Side-chain edits to an antibody Fv against a DNA polymerase beta domain-containing protein

The target is a DNA polymerase beta domain-containing protein from Thermaceae, and the sequence shown may be just one domain of it.

Target sequence: MLAILEEPLPGLAQQYGIKSLYLFGSTARDEASPDSDVDFLVRLAQPTFERYIGLKHALEDLLGCKVDLVSAKKVPAELRAHLEADALRLI

Starting Fv: VH: QVQLQQPGAELVKPGASVKLSCKASGYDFNYGGMNWVKQRPGQGLEWIGNIYTRVNYKNYNERFKSKATLTVDTSSSTAYMQLSSLTSDDSAVYYCARFILYRRNGHYWGQGTLVTVSA VL: EIVMTQAAPSVPVTPGESVSISCRSSKSLLHKNGNNLLYWFLQRPGQSPQLLIYRASNRYSGVPDRFSGSGSGTAFTLRISRVEAEDVGVYYCLQLLEKPYTFGAGTKLELK

Here is the predicted structure of the unmutated complex.
Amino acid sequence: MLAILEEPLPGLAQQYGIKSLYLFGSTARDEASPDSDVDFLVRLAQPTFERYIGLKHALEDLLGCKVDLVSAKKVPAELRAHLEADALRLI
Amino acid sequence: QVQLQQPGAELVKPGASVKLSCKASGYDFNYGGMNWVKQRPGQGLEWIGNIYTRVNYKNYNERFKSKATLTVDTSSSTAYMQLSSLTSDDSAVYYCARFILYRRNGHYWGQGTLVTVSA
Amino acid sequence: EIVMTQAAPSVPVTPGESVSISCRSSKSLLHKNGNNLLYWFLQRPGQSPQLLIYRASNRYSGVPDRFSGSGSGTAFTLRISRVEAEDVGVYYCLQLLEKPYTFGAGTKLELK
């Protein structure tokens, strides 16, 4: 889990209704990832475009880099299981 | 090319306030927070606090919580620190800096502003 | 608050020698994600600090390979192989594990 997110995550979870949040890809494997985007898999209690975009922007501000925020509902179940197996759960 | 531009010096009187600026260029100011660091002459470094641009998230070192106020102006890509009720103990160089935690680049420091508090 | 201790205030060195600078923390800097959130800086006379090592052992972009970092938990070492005149300055460690972020008091590298 990225240390910078630990203190703000509870507030973000409440503000955006986050039911689960996973970090995946090269960042989840905790590499000195070069300039790649940080990838998150998310499920919101009440998903709206505005909530996804707002959360994406908040994570980008906190992390200082571009964030790809992927909705778990848009990922086929078999692919989602593979992503979650490789992912670091943050919420 | 990235720059964090700070004025070179400020001369202020005891009891006054000063507002220090840190203008960012060469990267997207909306990505990442700004840190402020104090260095008294011939001495080490103290972290004052940091502030983010789009998230309402500021952090202060408790020792500076009544001394420093951090703000940002995203339209000018500028971070500010106001120091209040100045005393001779506040005479120091003040740096703004963008810290990274995990990446091999993206870490930047301003050149520092020398604040001199003199009667 | 995490206290960072650099026991040696200065280290004299002859150009070409290798040197090690120590830093200890009052609390483990090993985050549960496996990273030690310890950072090394050099401040040359009259300059801003510059980052040398991030996450204990990774060289920042543009830093020569004669600089290396090691250690974990509460004890960390910066090693400088074949010291050059341009390496003179004050070396600081910084922890970014928890706020307030804290620096060591610095270790000055001096040429004999």
């Amino acid at each position: 889990m990225l240390a910078i997110l630990e203190e703000p995550l509870p507030g973000l979870a409440q503000q955006y209704g986050i039911k689960s949040l996973y970090l995946f890809g090269s960042t989840a494997r905790d590499e000195a990832s070069p300039d790649s985007d940080v990838d998150f898999l998310v499920r919101l209690a009440q998903p709206t475009f505005e909530r996804y975009i707002g959360l994406k922007h908040a994570l980008e501000d906190l992390l200082g880099c571009k964030v790809d925020l992927v909705s778990a509902k848009k990922v086929p179940a078999e692919l989602r299981a593979h992503l979650e197996a490789d992912a670091l759960r943050l919420i | 090319q990235v720059q964090l531009q700070q004025p070179g010096a400020e001369l202020v009187k005891p009891g006054a306030s000063v507002k220090l600026s840190c203008k960012a260029s060469g990267y997207d100011f909306n990505y990442g927070g700004m840190n402020w660091v104090k260095q008294r002459p011939g001495q080490g470094l103290e972290w004052i606090g940091n502030i983010y641009t789009r998230v309402n998230y500021k952090n202060y070192n408790e020792r500076f919580k009544s001394k420093a106020t951090l703000t940002v102006d995203t339209s000018s890509s500028t971070a500010y620190m106001q120091l209040s009720s100045l005393t001779s103990d506040d005479s120091a160089v003040y740096y703004c800096a963008r810290f990274i935690l995990y990446r091999r680049n993206g870490h930047y420091w301003g050149q520092g502003t020398l604040v001199t508090v003199s009667a | 608050e995490i206290v960072m201790t650099q026991a040696a205030p200065s280290v004299p060195v002859t150009p070409g020698e290798s040197v090690s600078i120590s830093c200890r923390s009052s609390k483990s800097l090993l985050h549960k994600n496996g990273n030690n959130l310890l950072y090394w800086f050099l401040q040359r006379p009259g300059q801003s600090p510059q980052l040398l090592i991030y996450r204990a052992s990774n060289r920042y972009s543009g830093v020569p390979d004669r600089f290396s970092g090691s250690g974990s938990g509460t004890a960390f070492t910066l090693r400088i192989s074949r010291v050059e005149a341009e390496d003179v300055g004050v070396y600081y460690c910084l922890q970014l594990l928890e706020k307030p972020y804290t620096f060591g008091a610095g270790t000055k590298l001096e040429l004999k």

The site spans the target's N-terminal region, a helical stretch from H57 to L62 with the loop after it, and the loop around P34. Numbering is sequential along each chain rather than by an antibody scheme. Binder residues are marked heavy or light, and unmarked residues are the target's. All structures and effects on binding described here are computed, not measured. Each step edits the incumbent, the best design so far, and is compared with it.

Step 1, heavy Y57W + heavy R103F, is predicted to bind more weakly, and the starting design stays. Heavy Y57 in CDR-H2 hydrogen-bonds to E7 and rests against P8 and L62, while heavy R103 in CDR-H3 hydrogen-bonds to the backbone of P34 and S36. Phenylalanine cannot donate such bonds, a plausible cost, but the variant has no reliable modelled pose in which to check this.

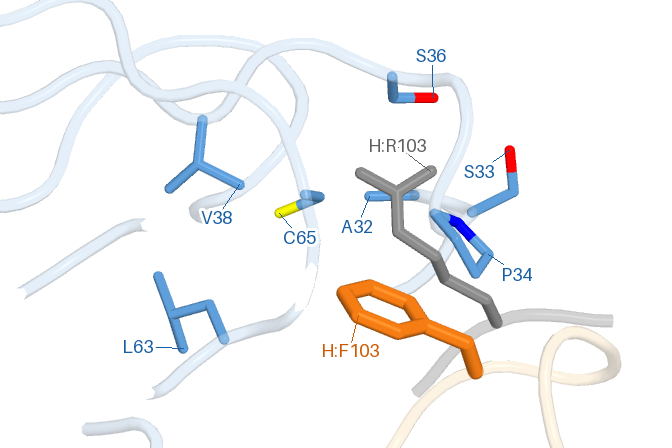
Heavy R103F near target P34, S36 and C65, with the old side chain gray, the new one orange and target residues blue. These views use one predicted model apiece and draw its polar contacts as dashes; the text follows the consensus of the predictions, so the two can differ.

In step 2, light E98K + light K99T, predicted affinity rises, and both CDR-L3 edits are carried forward. Light 99 trades a salt bridge to E7 for hydrogen bonds to it through both backbone and side chain. Light 98, previously without a steady contact, now grazes E7, and light R55 loses its salt bridge to D30. A short polar side chain may fit E7 more closely, and removing a nearby negative charge may also help.

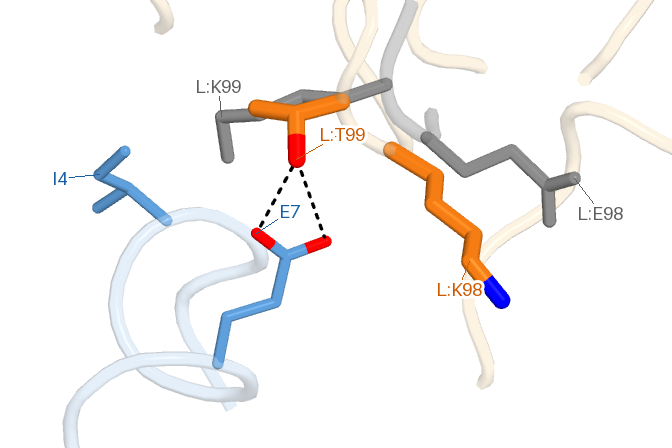
Light K99T and light E98K with target I4 and E7.

Step 3, heavy Y57K + heavy R103N + light K98Q, gives a far poorer predicted binder and is discarded. No dependable pose emerges. The edits remove the ring against P8 and L62, shorten the side chain that reaches the P34 loop, and neutralize a charge near E7, so the cause cannot be singled out.

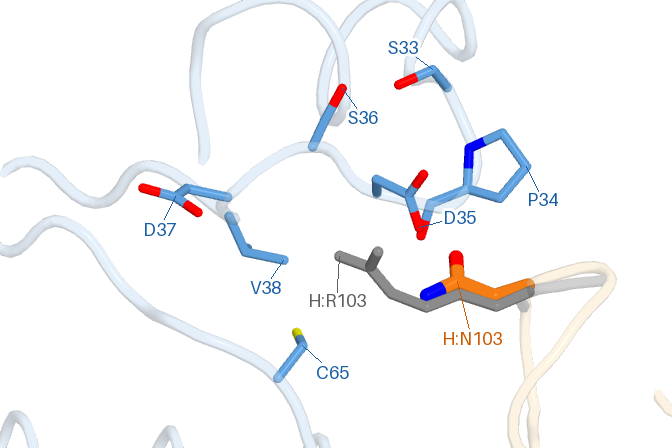
Heavy R103N laid onto the earlier design's pose, near target P34, D35, S36 and C65.

With heavy Y57W alone, step 4 is predicted to bind more tightly and becomes the incumbent. Tryptophan gives up the tyrosine's hydrogen bond to E7 but lies across I4 and E7 as well as P8 and L62. Heavy Y31 also gains a hydrogen bond to E60, and light K32 a salt bridge to E6. The broader ring seems to suit this largely nonpolar patch, which points to heavy R103F as the liability in step 1, although the light chain has since changed.

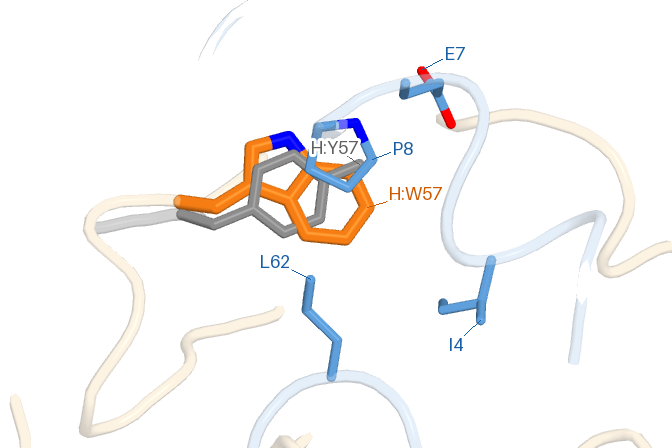
Heavy Y57W with target I4, E7, P8 and L62.

Step 5, heavy R104S + heavy N105M + light T99V, is much less likely to bind, by the model, and is dropped. Heavy R104 contacts P34 in the incumbent, and heavy N105 only brushes it. Valine resembles threonine in shape but lacks the hydroxyl with which light T99 bonds to E7. That loss could matter, as could the CDR-H3 changes, but no trustworthy pose is available to distinguish them.

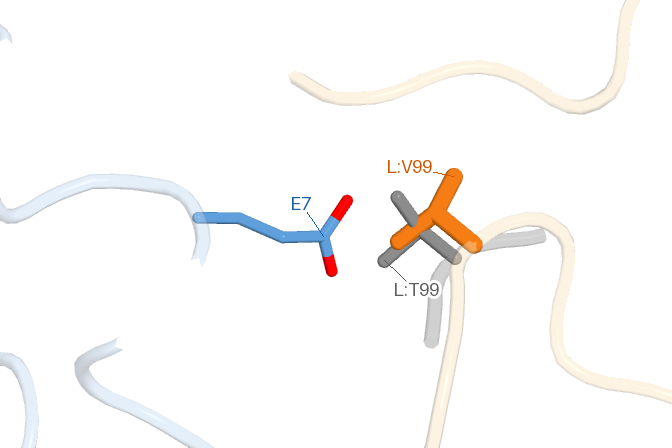
Light T99V laid onto the earlier design's pose, beside target E7.

Predicted affinity is about unchanged in step 6, heavy W57Y + heavy L101V + heavy Y102S, so the incumbent stands. Tyrosine at heavy 57 covers only P8 and L62, valine at heavy 101 keeps I4 and adds L63, and serine at heavy 102 still touches M1. Heavy R103 shifts a backbone-directed hydrogen bond from P34 to A32, amid other gains and losses. The CDR-H3 edits may offset the smaller ring.

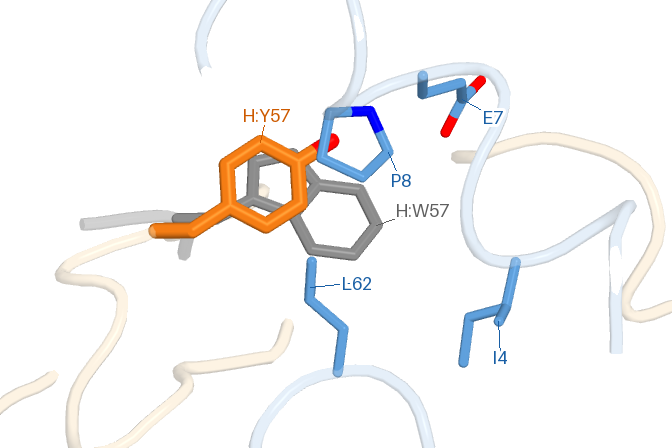
Heavy W57Y with target I4, E7, P8 and L62.

Step 7, heavy G32F + heavy Y102L, sends predicted affinity sharply down and is not kept. Heavy G32 in CDR-H1 forms a backbone-to-backbone hydrogen bond with D61, and heavy Y102 lies against M1. The variant cannot be placed with confidence. Since serine at heavy 102 was accommodated in step 6, the likelier problem is a bulky ring where glycine allows a close approach.

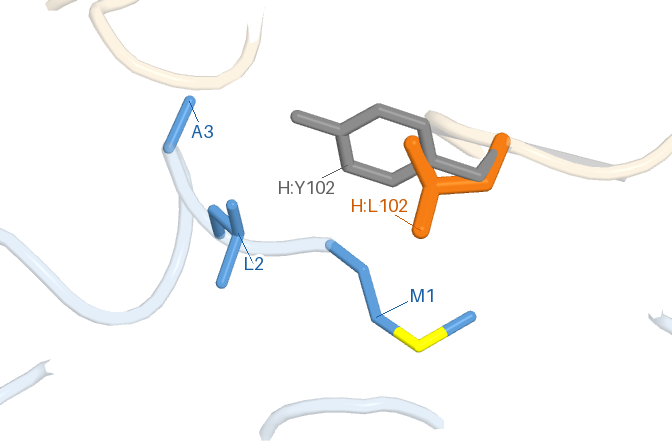
Heavy Y102L laid onto the earlier design's pose, near target M1, L2 and A3.

Step 8, heavy T53Q + heavy V55A + heavy L101I, is a better predicted binder, and all three edits enter the incumbent. Heavy 53 loses its side-chain hydrogen bond to D61, and the smaller heavy 55 still meets A58 and L62. Both keep their backbone bonds to D61, while heavy 101 stays against I4. Heavy G32 gains a further bond to D61, though the E60 and E6 interactions gained in step 4 disappear. The loops may settle better around D61, but no single edit can be credited.

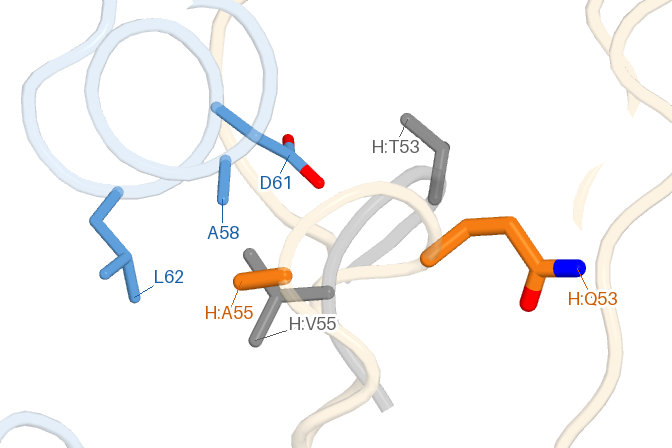
Heavy V55A and heavy T53Q with target A58, D61 and L62.

Step 9, heavy A55V + heavy R98Y, is predicted to bind far more weakly and is rejected. Valine keeps A58 and the backbone bond to D61 but loses L62. A heavy G32 bond to D61 also goes, as do the heavy W57 contact with I4 and the heavy Y102 bond to A3. Heavy 98 hardly reaches G64 with either side chain. Because earlier incumbents carried valine at heavy 55, the tyrosine is more suspect, perhaps through an effect on the shape of CDR-H3.

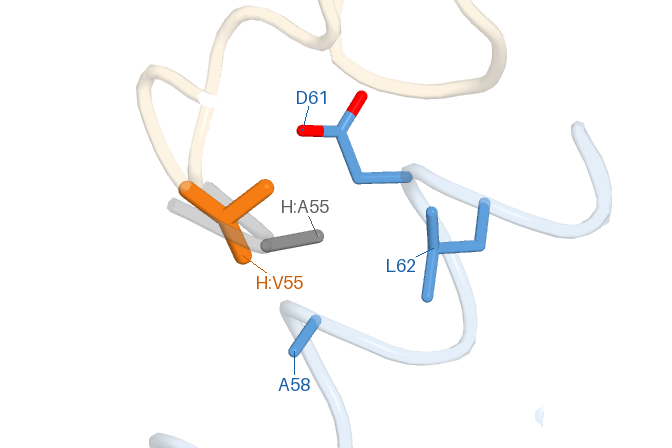
Heavy A55V with target A58, D61 and L62.

For step 10, heavy G32D + heavy Y52V, predicted affinity falls steeply, and neither edit is retained. The pose is too uncertain to read. Aspartate would put a negative charge beside D61, which heavy G32 bonds through its backbone, and valine removes the ring that lies against D61 and L62. Either could be damaging.

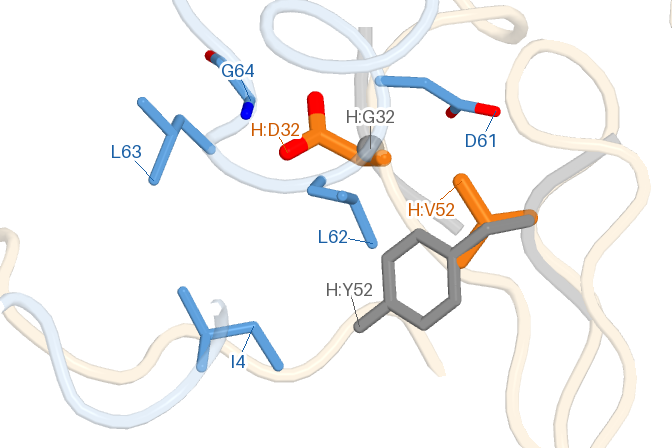
Heavy Y52V and heavy G32D laid onto the earlier design's pose, near target D61 and L62.

Step 11, heavy Q53V + heavy A55I + light T99K, is a much poorer predicted binder, lacks a credible pose and is set aside. Branched side chains at heavy 53 and 55 might crowd the turn that bonds to D61, although the starting design accommodates threonine and valine there. The lysine undoes part of step 2, removing the hydroxyl that engages E7.

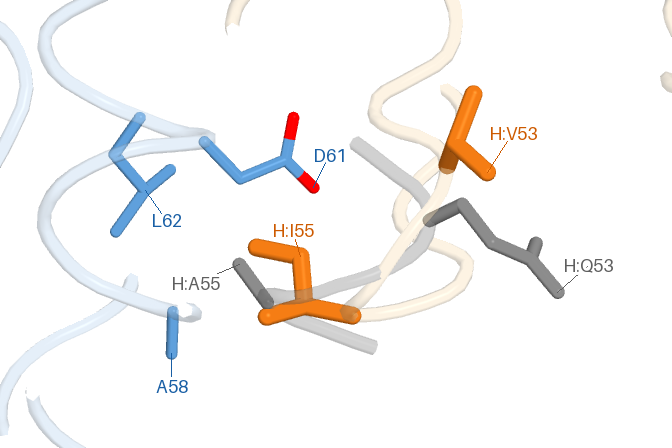
Heavy A55I and heavy Q53V with target A58, D61 and L62.

By the model, step 12, heavy Y31S + heavy N56G + heavy I101N, is far less likely to bind, and the incumbent holds. Heavy Y31 spreads over E60, G64, C65 and K66, heavy I101 meets I4, and heavy N56 only skims Q15. No reliable pose results, but serine could hardly cover the same surface, and asparagine is a poor chemical match for I4.

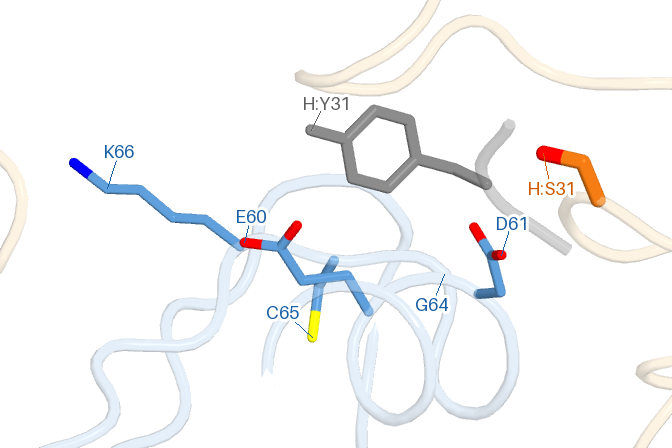
Heavy Y31S with target E60, G64, C65 and K66.

Step 13, heavy R54Q + heavy Y102M + light Y101V, brings a large fall in predicted affinity and is discarded. Glutamine stays on D61 but loses the arginine's salt bridge to E60 and its contact with H57. Methionine at heavy 102 touches M1 instead of bonding to the A3 backbone, and light 101 remains marginal to I4. Heavy W57 slips off I4 and E7, and new contacts with L5 and the I4 backbone apparently do not compensate.

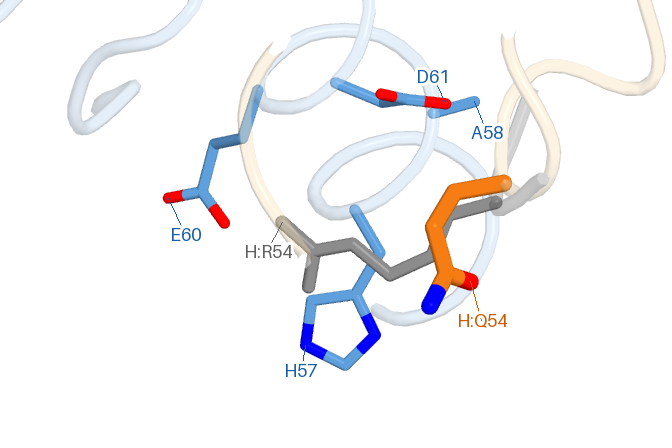
Heavy R54Q with target H57, A58, E60 and D61.

Step 14, light N33F, is predicted to bind more weakly and is not adopted. The CDR-L1 asparagine only grazes L2 and A3, whereas phenylalanine lies against M1. Heavy Y102 moves its hydrogen bond from the backbone of A3 to that of L63, and light K32 gains a salt bridge to E6. These exchanges do not clearly explain the decline.

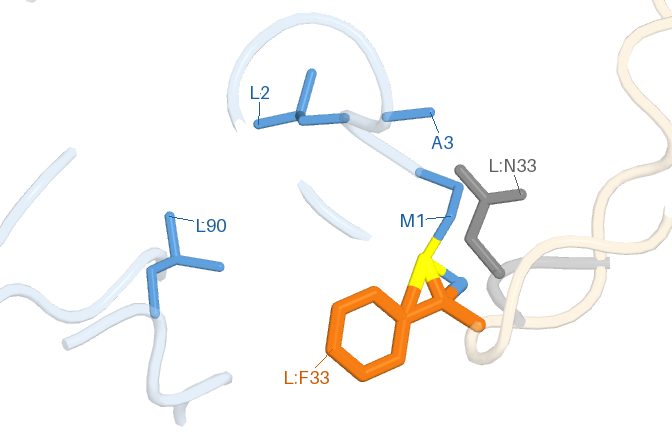
Light N33F with target M1, L2, A3 and L90.

Step 15, light N33V, is also a poorer predicted binder, so the asparagine stays. Valine makes contact with L2 and L88, and the light K32 salt bridge to E6 again appears. The contacts offer no reason for the loss. Since both a large and a small hydrophobic residue lower predicted affinity, asparagine may be supporting the loop's shape or suiting an exposed position.

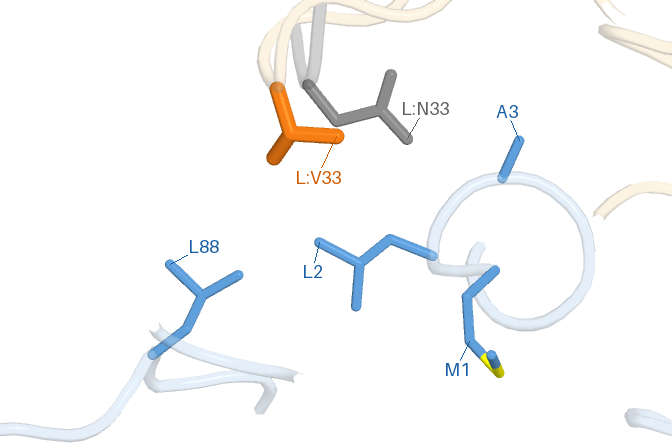
Light N33V with target M1, L2, A3 and L88.

Predicted affinity falls in step 16, light Y101K, leaving the incumbent in place. The tyrosine has only slight contact with I4, and lysine forms a salt bridge to E7. However, light T99 loses its backbone bond and close packing with E7, and heavy W57 loses I4. The new charge pair seems to displace more useful interactions.

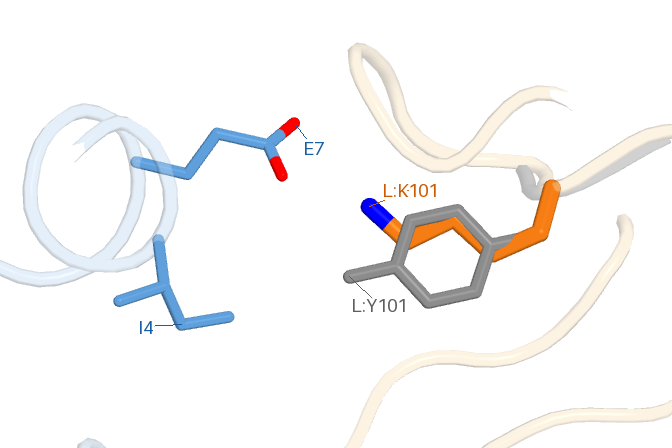
Light Y101K with target I4 and E7.

Step 17, heavy R54L, is predicted to bind more weakly and is dropped. Leucine preserves the contacts with H57 and D61 and the backbone bond to D61, but cannot form the salt bridge to E60. A heavy G32 bond to D61 and contacts with P34 and E6 are lost elsewhere. Together with step 13, this suggests that the arginine's charge matters as well as its bulk.

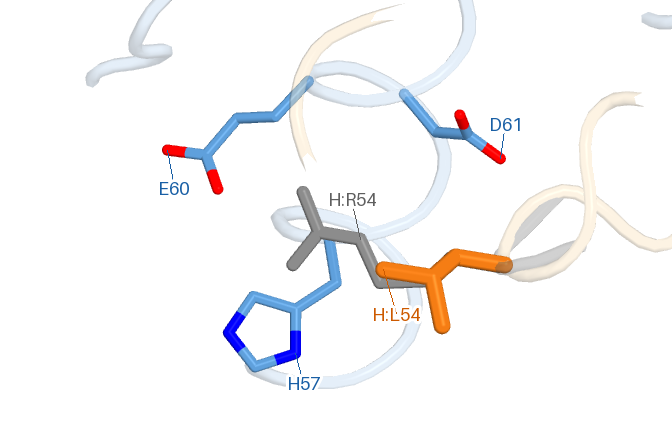
Heavy R54L with target H57, E60 and D61.

The best design overall comes from step 8 and carries heavy T53Q + V55A + Y57W + L101I and light E98K + K99T. It is a far better predicted binder than the start, with moderate confidence in its modelled interface.

Final Fv: VH: QVQLQQPGAELVKPGASVKLSCKASGYDFNYGGMNWVKQRPGQGLEWIGNIYQRANWKNYNERFKSKATLTVDTSSSTAYMQLSSLTSDDSAVYYCARFIIYRRNGHYWGQGTLVTVSA VL: EIVMTQAAPSVPVTPGESVSISCRSSKSLLHKNGNNLLYWFLQRPGQSPQLLIYRASNRYSGVPDRFSGSGSGTAFTLRISRVEAEDVGVYYCLQLLKTPYTFGAGTKLELK

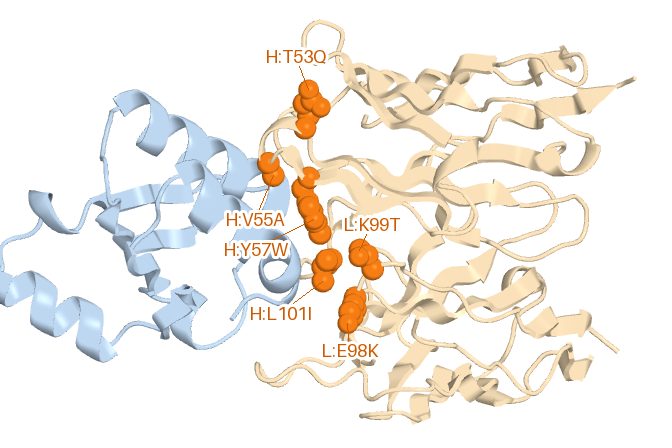
The final complex, with the target pale blue, the binder pale orange and side chains that differ from the start as orange spheres.

The predictions favor a binder that surrounds D61 with backbone hydrogen bonds from heavy 32 and heavy 53 to 55, with glycine at heavy 32, a small residue at heavy 55 and arginine at heavy 54 to pair with E60. They favor tryptophan at heavy 57 over I4, P8 and L62, and an aliphatic residue at heavy 101 against I4. On evidence from combined edits, they also favor aromatic rings at heavy 31 and 52, arginine at heavy 103 for the P34 loop, and threonine at light 99 for E7, with lysine beside it. Best avoided, by the model, are bulk or negative charge at heavy 32, an uncharged heavy 54, hydrophobic residues at light 33, and a lysine at light 101 that gains a salt bridge at the expense of existing contacts.